# Sequence variants of a minibinder against an HTH arsR-type domain-containing protein

The target is an HTH arsR-type domain-containing protein with this sequence: MSNLPHRHTRKTEELMDIMPDPKIFEMSTDLFSILSDVSRVRILWLLCHTEDCVANIADAVDMSSPAVSHHLKLLKSANILKYTKKGKEVYYTLADNEKANEVHKIIDTVFHMDCFTDLIP

The starting binder, 68 residues long, has this sequence: GRKAAEAALFRRLADAIFDLQAERIRRALEEKYGDPARVERLYRETTAIIREFHERAFEEYLEKLAAS

The site is a largely helical surface formed by two stretches of the target, roughly Asp17 to Val41 and Glu98 to Pro121, and it mixes hydrophobic side chains with polar and charged ones. The binder consists of two helices joined by a loop. The effect of each mutation is inferred from a predicted interface, so structures and outcomes alike are computed rather than measured.

Each design mutates the best binder so far, called the current lead, and is compared with it. The first lead is the starting binder, which cannot be placed on the target with confidence.

## 1. Arg12Leu + Gln21Glu

Both mutations fall in binder helix 1, where the original residues have no assignable contacts. The pair is expected to hurt binding. The placement remains uncertain, so the structure cannot say whether losing a positive charge or adding a negative one is responsible.

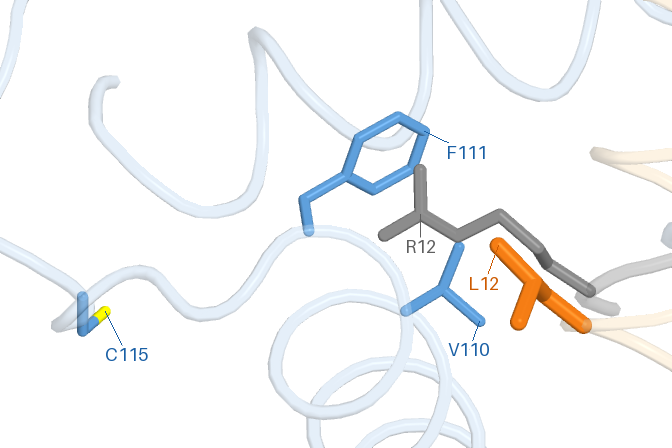
Arg12Leu with target Val110, Phe111 and Cys115, showing the old side chain in gray, the new one in orange and target residues in blue. These views use one predicted model apiece and draw its polar contacts as dashes; the text follows the consensus of the predictions, so the two can differ.

## 2. Arg12Ile + Tyr61Gly

Isoleucine replaces Arg12 in binder helix 1, and glycine replaces Tyr61 in helix 2. This design is predicted to bind more weakly. It yields no reliable contacts. Glycine tends to destabilize helices, but its effect cannot be separated from that of the isoleucine.

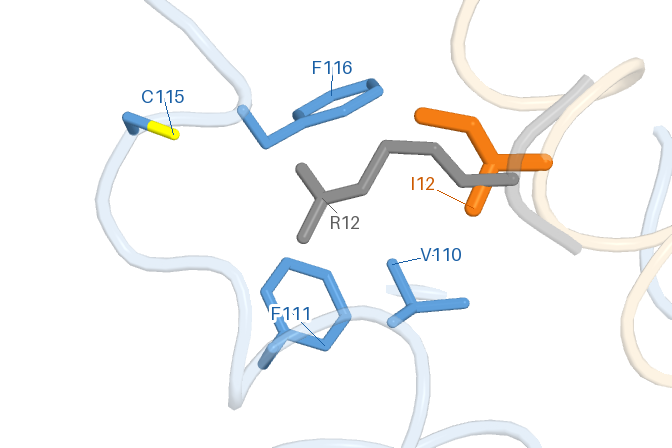
Arg12Ile with target Val110, Phe111, Cys115 and Phe116.

## 3. Phe10Tyr

This mutation adds a hydroxyl to an aromatic ring in binder helix 1. Weaker binding is predicted. Burying a hydroxyl without a partner can be costly, although without a dependable model of the complex that explanation is conjecture.

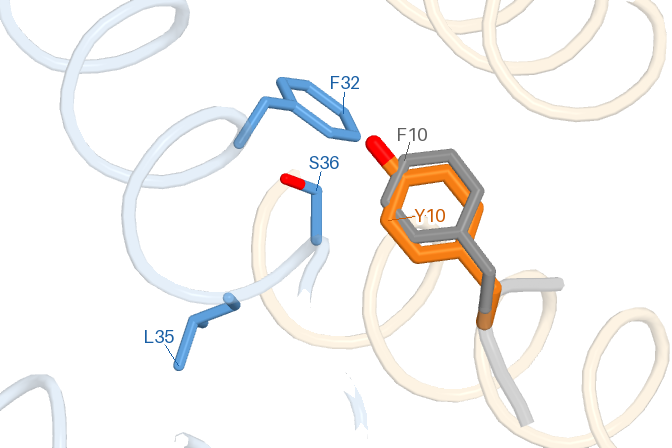
Phe10Tyr beside target Phe32, Leu35 and Ser36.

## 4. Arg12Leu + Ile17Trp

Binder helix 1 takes a leucine at position 12 and a bulky tryptophan at position 17. Together they are expected to hurt. The binder's position is again unresolved, and no contacts explain the result.

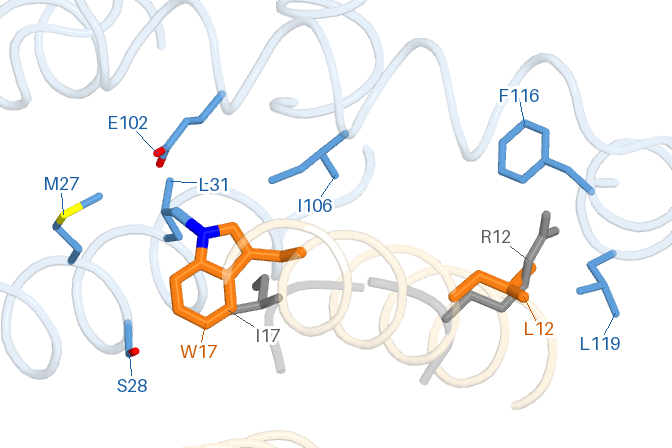
Arg12Leu + Ile17Trp with target residues including Met27, Leu31, Ile106 and Phe116.

## 5. Arg12Ile

Here binder Arg12 becomes isoleucine with no accompanying change. Predicted binding weakens, and the starting binder remains the current lead. There is still no trustworthy placement, but every design so far with a hydrophobic residue at position 12 fares worse, which suggests a preference for a polar or charged side chain.

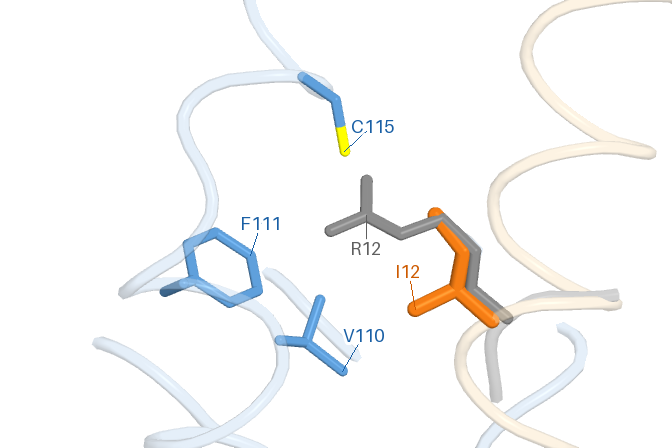
Arg12Ile near target Val110, Phe111 and Cys115.

## 6. Ala14Val + His54Asn

Ala14 in binder helix 1 grows to valine, and His54 in helix 2 shrinks to asparagine. Neither has a defined partner beforehand. The design is predicted to bind far more tightly and becomes the current lead.

The binder now takes a definite position. Both new side chains rest against target Phe32, and binder Asn54 hydrogen-bonds to target Ser28. Valine's extra methyl groups may help enclose the aromatic ring, but this comparison does not divide the credit between the mutations.

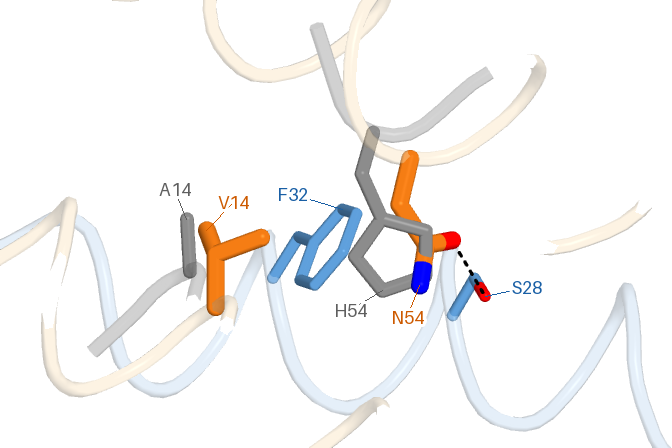
Ala14Val + His54Asn with target Ser28 and Phe32.

## 7. Thr46Gln

Thr46, in binder helix 2, hydrogen-bonds to the backbone of target Ile18 and touches target Ile18 and Pro20. Changing it to glutamine is expected to help greatly, and the mutation is carried forward.

Binder Gln46 bonds instead to the backbone of target Asp17 and lies along Ile18, Met19 and Pro20. Nearby, binder Leu42 gains contact with target Ile18, and binder Ile49 with target Phe25. The longer side chain probably reaches the backbone while letting its neighbors settle closer. Glutamine also generally suits a helix better than threonine does.

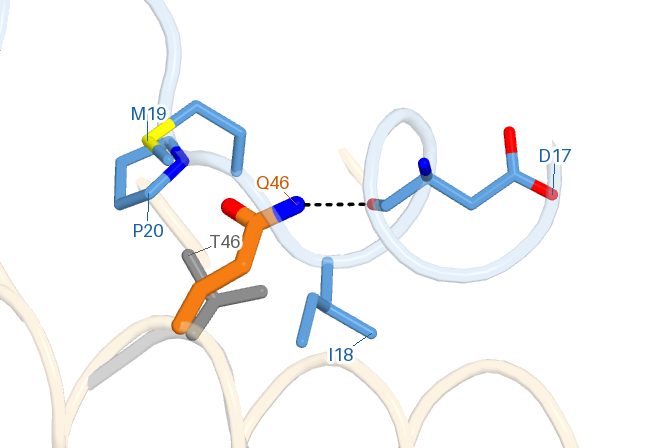
Thr46Gln alongside target Asp17, Ile18, Met19 and Pro20.

## 8. Gln21Phe + Gln46Ala

Gln21, in binder helix 1, touches target Ile24 and Met27 and hydrogen-bonds to the target at Ser28 and the Ile24 backbone. Binder Gln46 holds the target backbone at Asp17. With both replaced, predicted binding is far weaker.

The complex can no longer be modelled with confidence. Neither new side chain can form hydrogen bonds, so the likely cause is the loss of polar anchors that set the binder's position, though either mutation could dominate.

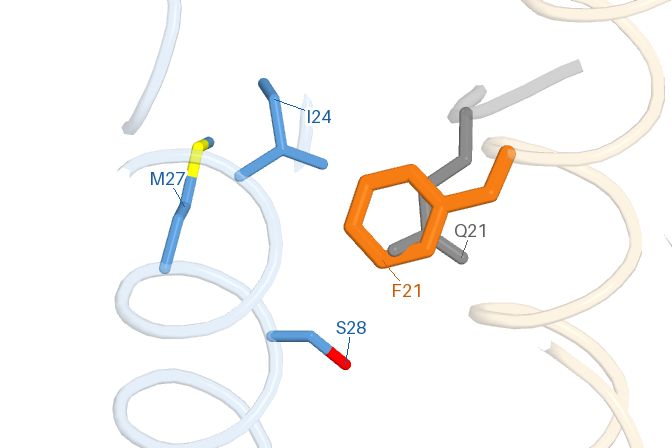
Gln21Phe with target Ile24, Met27 and Ser28.

## 9. Leu13Pro

Leu13, in binder helix 1, spans the two target stretches by touching Leu35 and Val110. Proline here is expected to hurt severely.

It keeps only target Val110, and the binder shifts, losing contacts such as that of its Phe10 with target Ser36 while gaining others at target Phe32 and Thr109. Proline is short and lacks the backbone hydrogen that a helix needs, so it probably distorts helix 1 as well as leaving a gap.

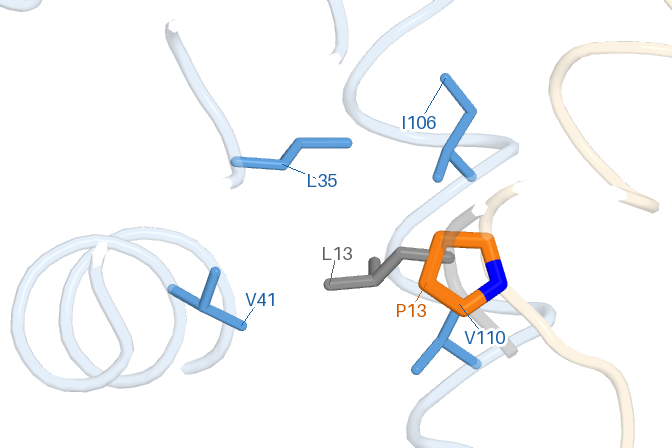
Leu13Pro among target Leu35, Val41, Ile106 and Val110.

## 10. Arg24Asn

Arg24, in binder helix 1, forms salt bridges with target Glu98 and Glu102 and leans on target Ile24 and Met27. The asparagine variant is predicted to bind more weakly.

The new residue only grazes target Ile24, Met27 and Glu102. Short and neutral, it appears unable to replace arginine's reach and charge, even though binder Leu20 picks up target Met27.

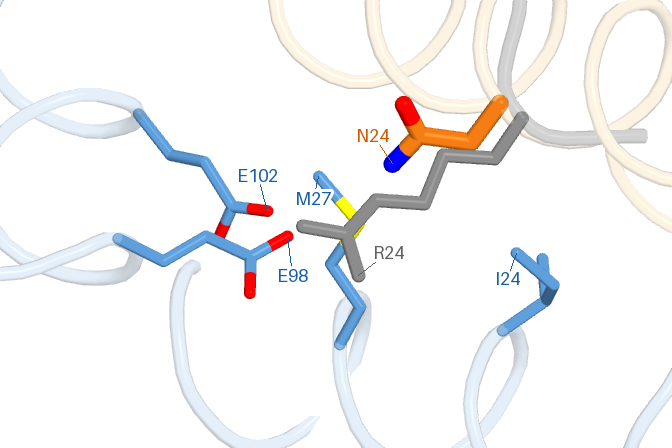
Arg24Asn with target Ile24, Met27, Glu98 and Glu102.

## 11. Leu13Tyr + Phe53Ile

Binder Leu13 contacts target Leu35 and Val110, while Phe53 in binder helix 2 covers target Phe25, Ser28 and Thr29. Much weaker binding is predicted for the double mutation.

Tyrosine adds target Val41, Ile106 and Phe111 to the leucine's partners, whereas isoleucine retains only target Phe25. The cost may come from a hydroxyl in hydrophobic surroundings, from the missing ring at binder position 53, or from both.

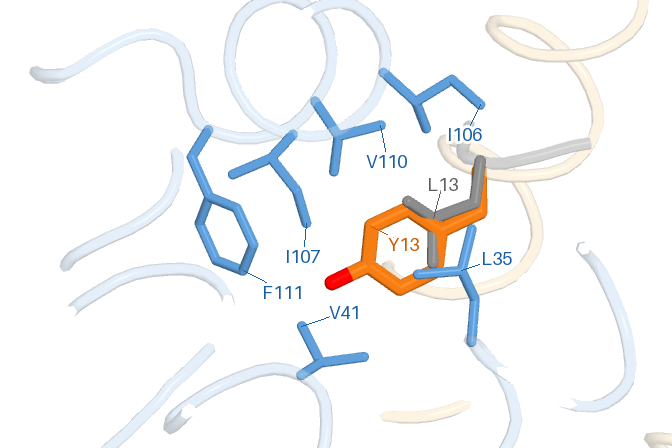
Leu13Tyr among target Leu35, Val41, Ile106, Ile107, Val110 and Phe111.

## 12. Ala28Gln + Asn54His

Ala28, in binder helix 1, has no consistent partner. Binder Asn54, which engages target Ser28 and Phe32, returns to the original histidine. This design is predicted to bind more tightly and takes over as the current lead.

Binder Gln28 hydrogen-bonds to target Asp21. The histidine preserves both of asparagine's interactions and also presses against target Ser28, although a few contacts lapse elsewhere. Either mutation could supply the gain, and asparagine is evidently not required at position 54 in this background.

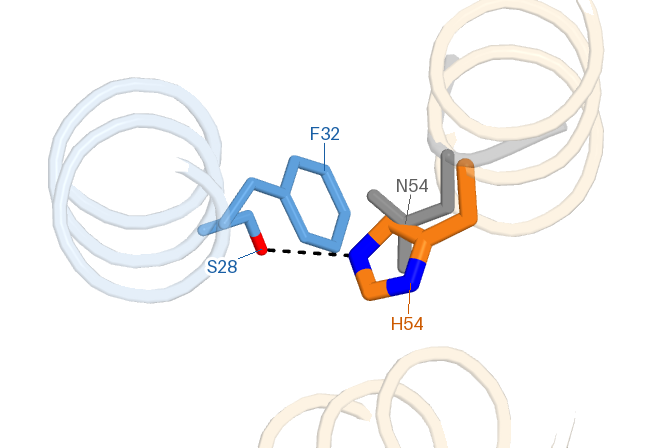
Asn54His beside target Ser28 and Phe32.

## 13. Ala16Ile + Arg38Tyr

Ala16 in binder helix 1 touches target Ile106 and Thr109, and Arg38 in binder helix 2 forms a salt bridge with target Asp17. Predicted binding is about the same after both mutations, so the current lead stands.

Isoleucine additionally reaches target Val110, and tyrosine hydrogen-bonds to target Asp17. The added packing may be offset by losses, including the salt bridge from binder Glu23 to target Lys105.

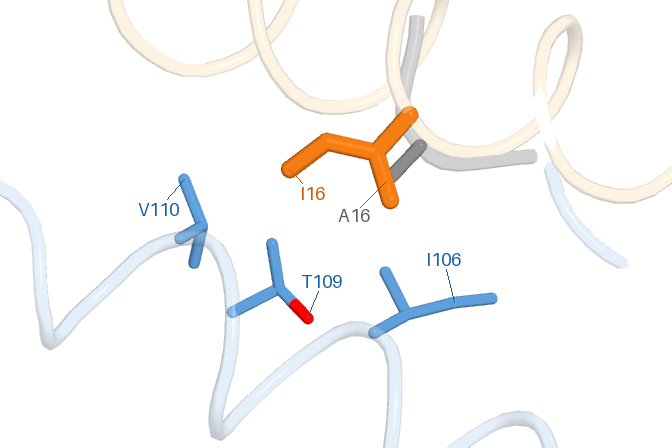
Ala16Ile with target Ile106, Thr109 and Val110.

## 14. Arg12Lys

In the current lead, binder Arg12 lies against target Val110. Lysine is expected neither to help nor to hurt, and is not kept. It preserves that contact and forms a salt bridge with target Asp114. The two long, positive side chains seem interchangeable here, in contrast to the hydrophobic replacements tested on the starting binder.

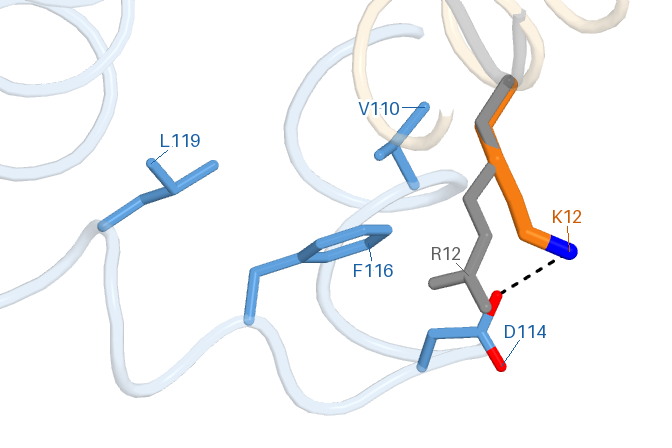
Arg12Lys with target Val110, Asp114, Phe116 and Leu119.

## 15. Arg2Ile

Arg2, at the start of binder helix 1, only brushes target Pro121. Isoleucine leaves predicted binding essentially unchanged and is not adopted. It finds no lasting partner, consistent with a position outside the working interface.

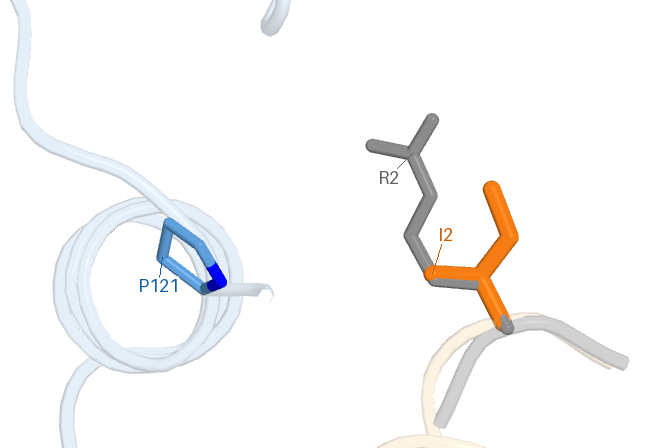
Arg2Ile near target Pro121.

## 16. Glu6Arg

Glu6, in binder helix 1, contacts target Val38. Reversing its charge makes little predicted difference, and the current lead is retained. Arginine touches target Val38 and Pro121, both nonpolar, so the side chain's carbon stem probably matters more than the sign of its charge.

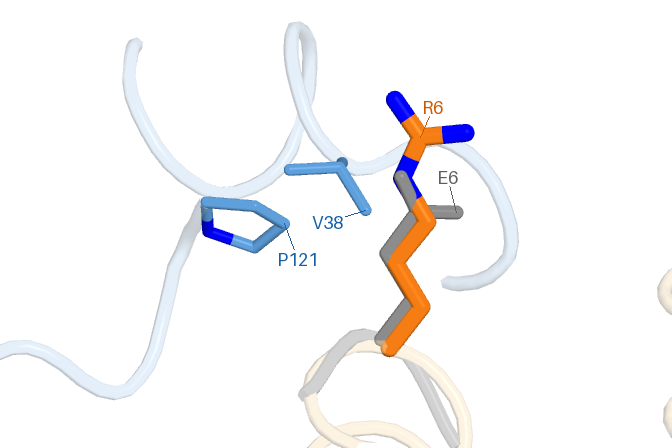
Glu6Arg with target Val38 and Pro121.

## 17. Leu13Phe + Leu20Ile

In binder helix 1, Leu13 meets target Leu35 and Val110, and Leu20 meets target Glu102, Lys105 and Ile106. The design is predicted to bind about as tightly as the current lead, which stays.

Phenylalanine extends to target Val41, Ile106 and Ile107, while isoleucine keeps only target Ile106 and binder Ala16 loses its contacts. Gains and losses may cancel. A ring can apparently fit at position 13, so bulk alone is unlikely to explain design 11.

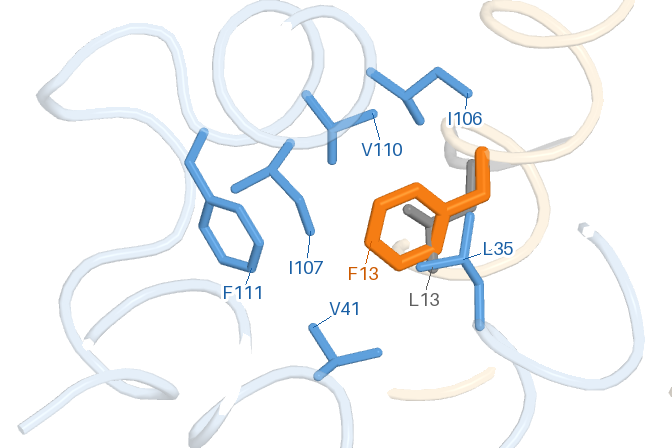
Leu13Phe among target Leu35, Val41, Ile106, Ile107, Val110 and Phe111.

## 18. Ala5Ile

Ala5, early in binder helix 1, makes glancing contact with target Leu119. No appreciable change in binding is predicted with isoleucine, and alanine stays. The larger residue sits against target Leu119 and its neighbors gain target Phe116, while binder Ala16 loses target Thr109. Extra packing near the end of the target chain seems to add little.

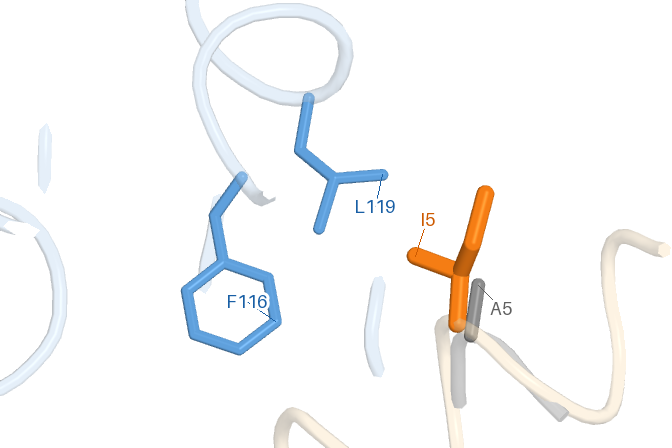
Ala5Ile with target Phe116 and Leu119.

## 19. Gln28Ser + Tyr33Asn

Binder Gln28 hydrogen-bonds to target Asp21, and Tyr33 in the binder's loop does the same with target Asp17. Shortening both is expected to have little effect, leaving the current lead in place.

Neither new residue holds a contact with the target. These bonds may be worth little because water can replace them. The result also cautions against crediting Gln28 alone for design 12.

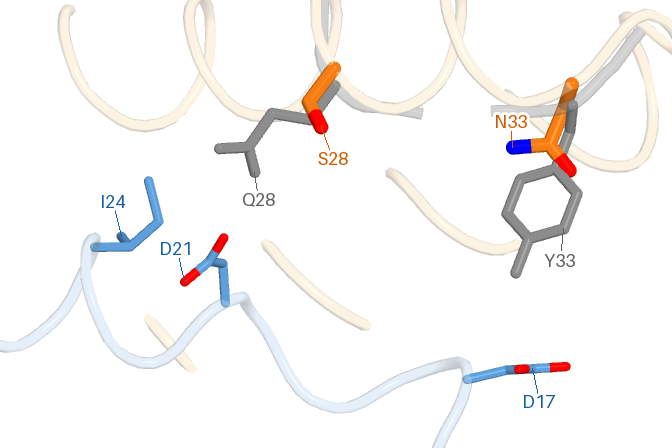
Gln28Ser + Tyr33Asn with target Asp17, Asp21 and Ile24.

## The best design and what the target favors

Design 12 is the best overall and is predicted to bind far more tightly than the starting binder, from which it differs by Ala14Val + Ala28Gln + Thr46Gln.

Its sequence is: GRKAAEAALFRRLVDAIFDLQAERIRRQLEEKYGDPARVERLYREQTAIIREFHERAFEEYLEKLAAS

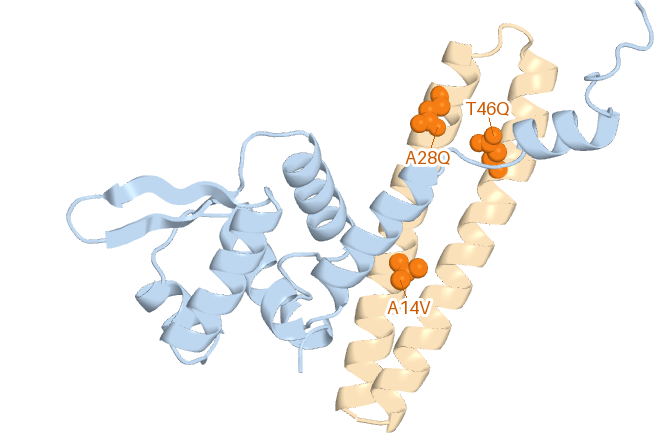
The whole final complex, with the target in pale blue, the binder in pale orange and side chains that differ from the start as orange spheres.

The predictions favor a hydrophobic face on binder helix 1, where Phe10, Leu13, Val14 and Ile17 together cover target Leu31, Phe32, Leu35, Ile106 and Val110. Position 13 suits a large nonpolar residue, with phenylalanine tolerated alongside Leu20Ile. On binder helix 2, Leu42, Ile49, Ile50 and Phe53 extend the nonpolar surface over target Ile18, Pro20 and Phe25.

Around this core, the predictions favor polar side chains long enough to reach specific partners. The clearest cases are binder Gln46, bonded to the target backbone at Asp17, and binder Arg24, paired with target Glu98 and Glu102. Binder Gln21 and His54 both bond to target Ser28, though neither is tested alone, and binder position 12 suits arginine or lysine.

The predictions disfavor proline at binder position 13, a short neutral residue at 24, and the pairs Gln21Phe + Gln46Ala and Leu13Tyr + Phe53Ile. In the starting binder they also disfavor tyrosine at 10 and hydrophobic residues at 12. Changes at peripheral positions 2, 5 and 6 make little predicted difference, even when they add contacts.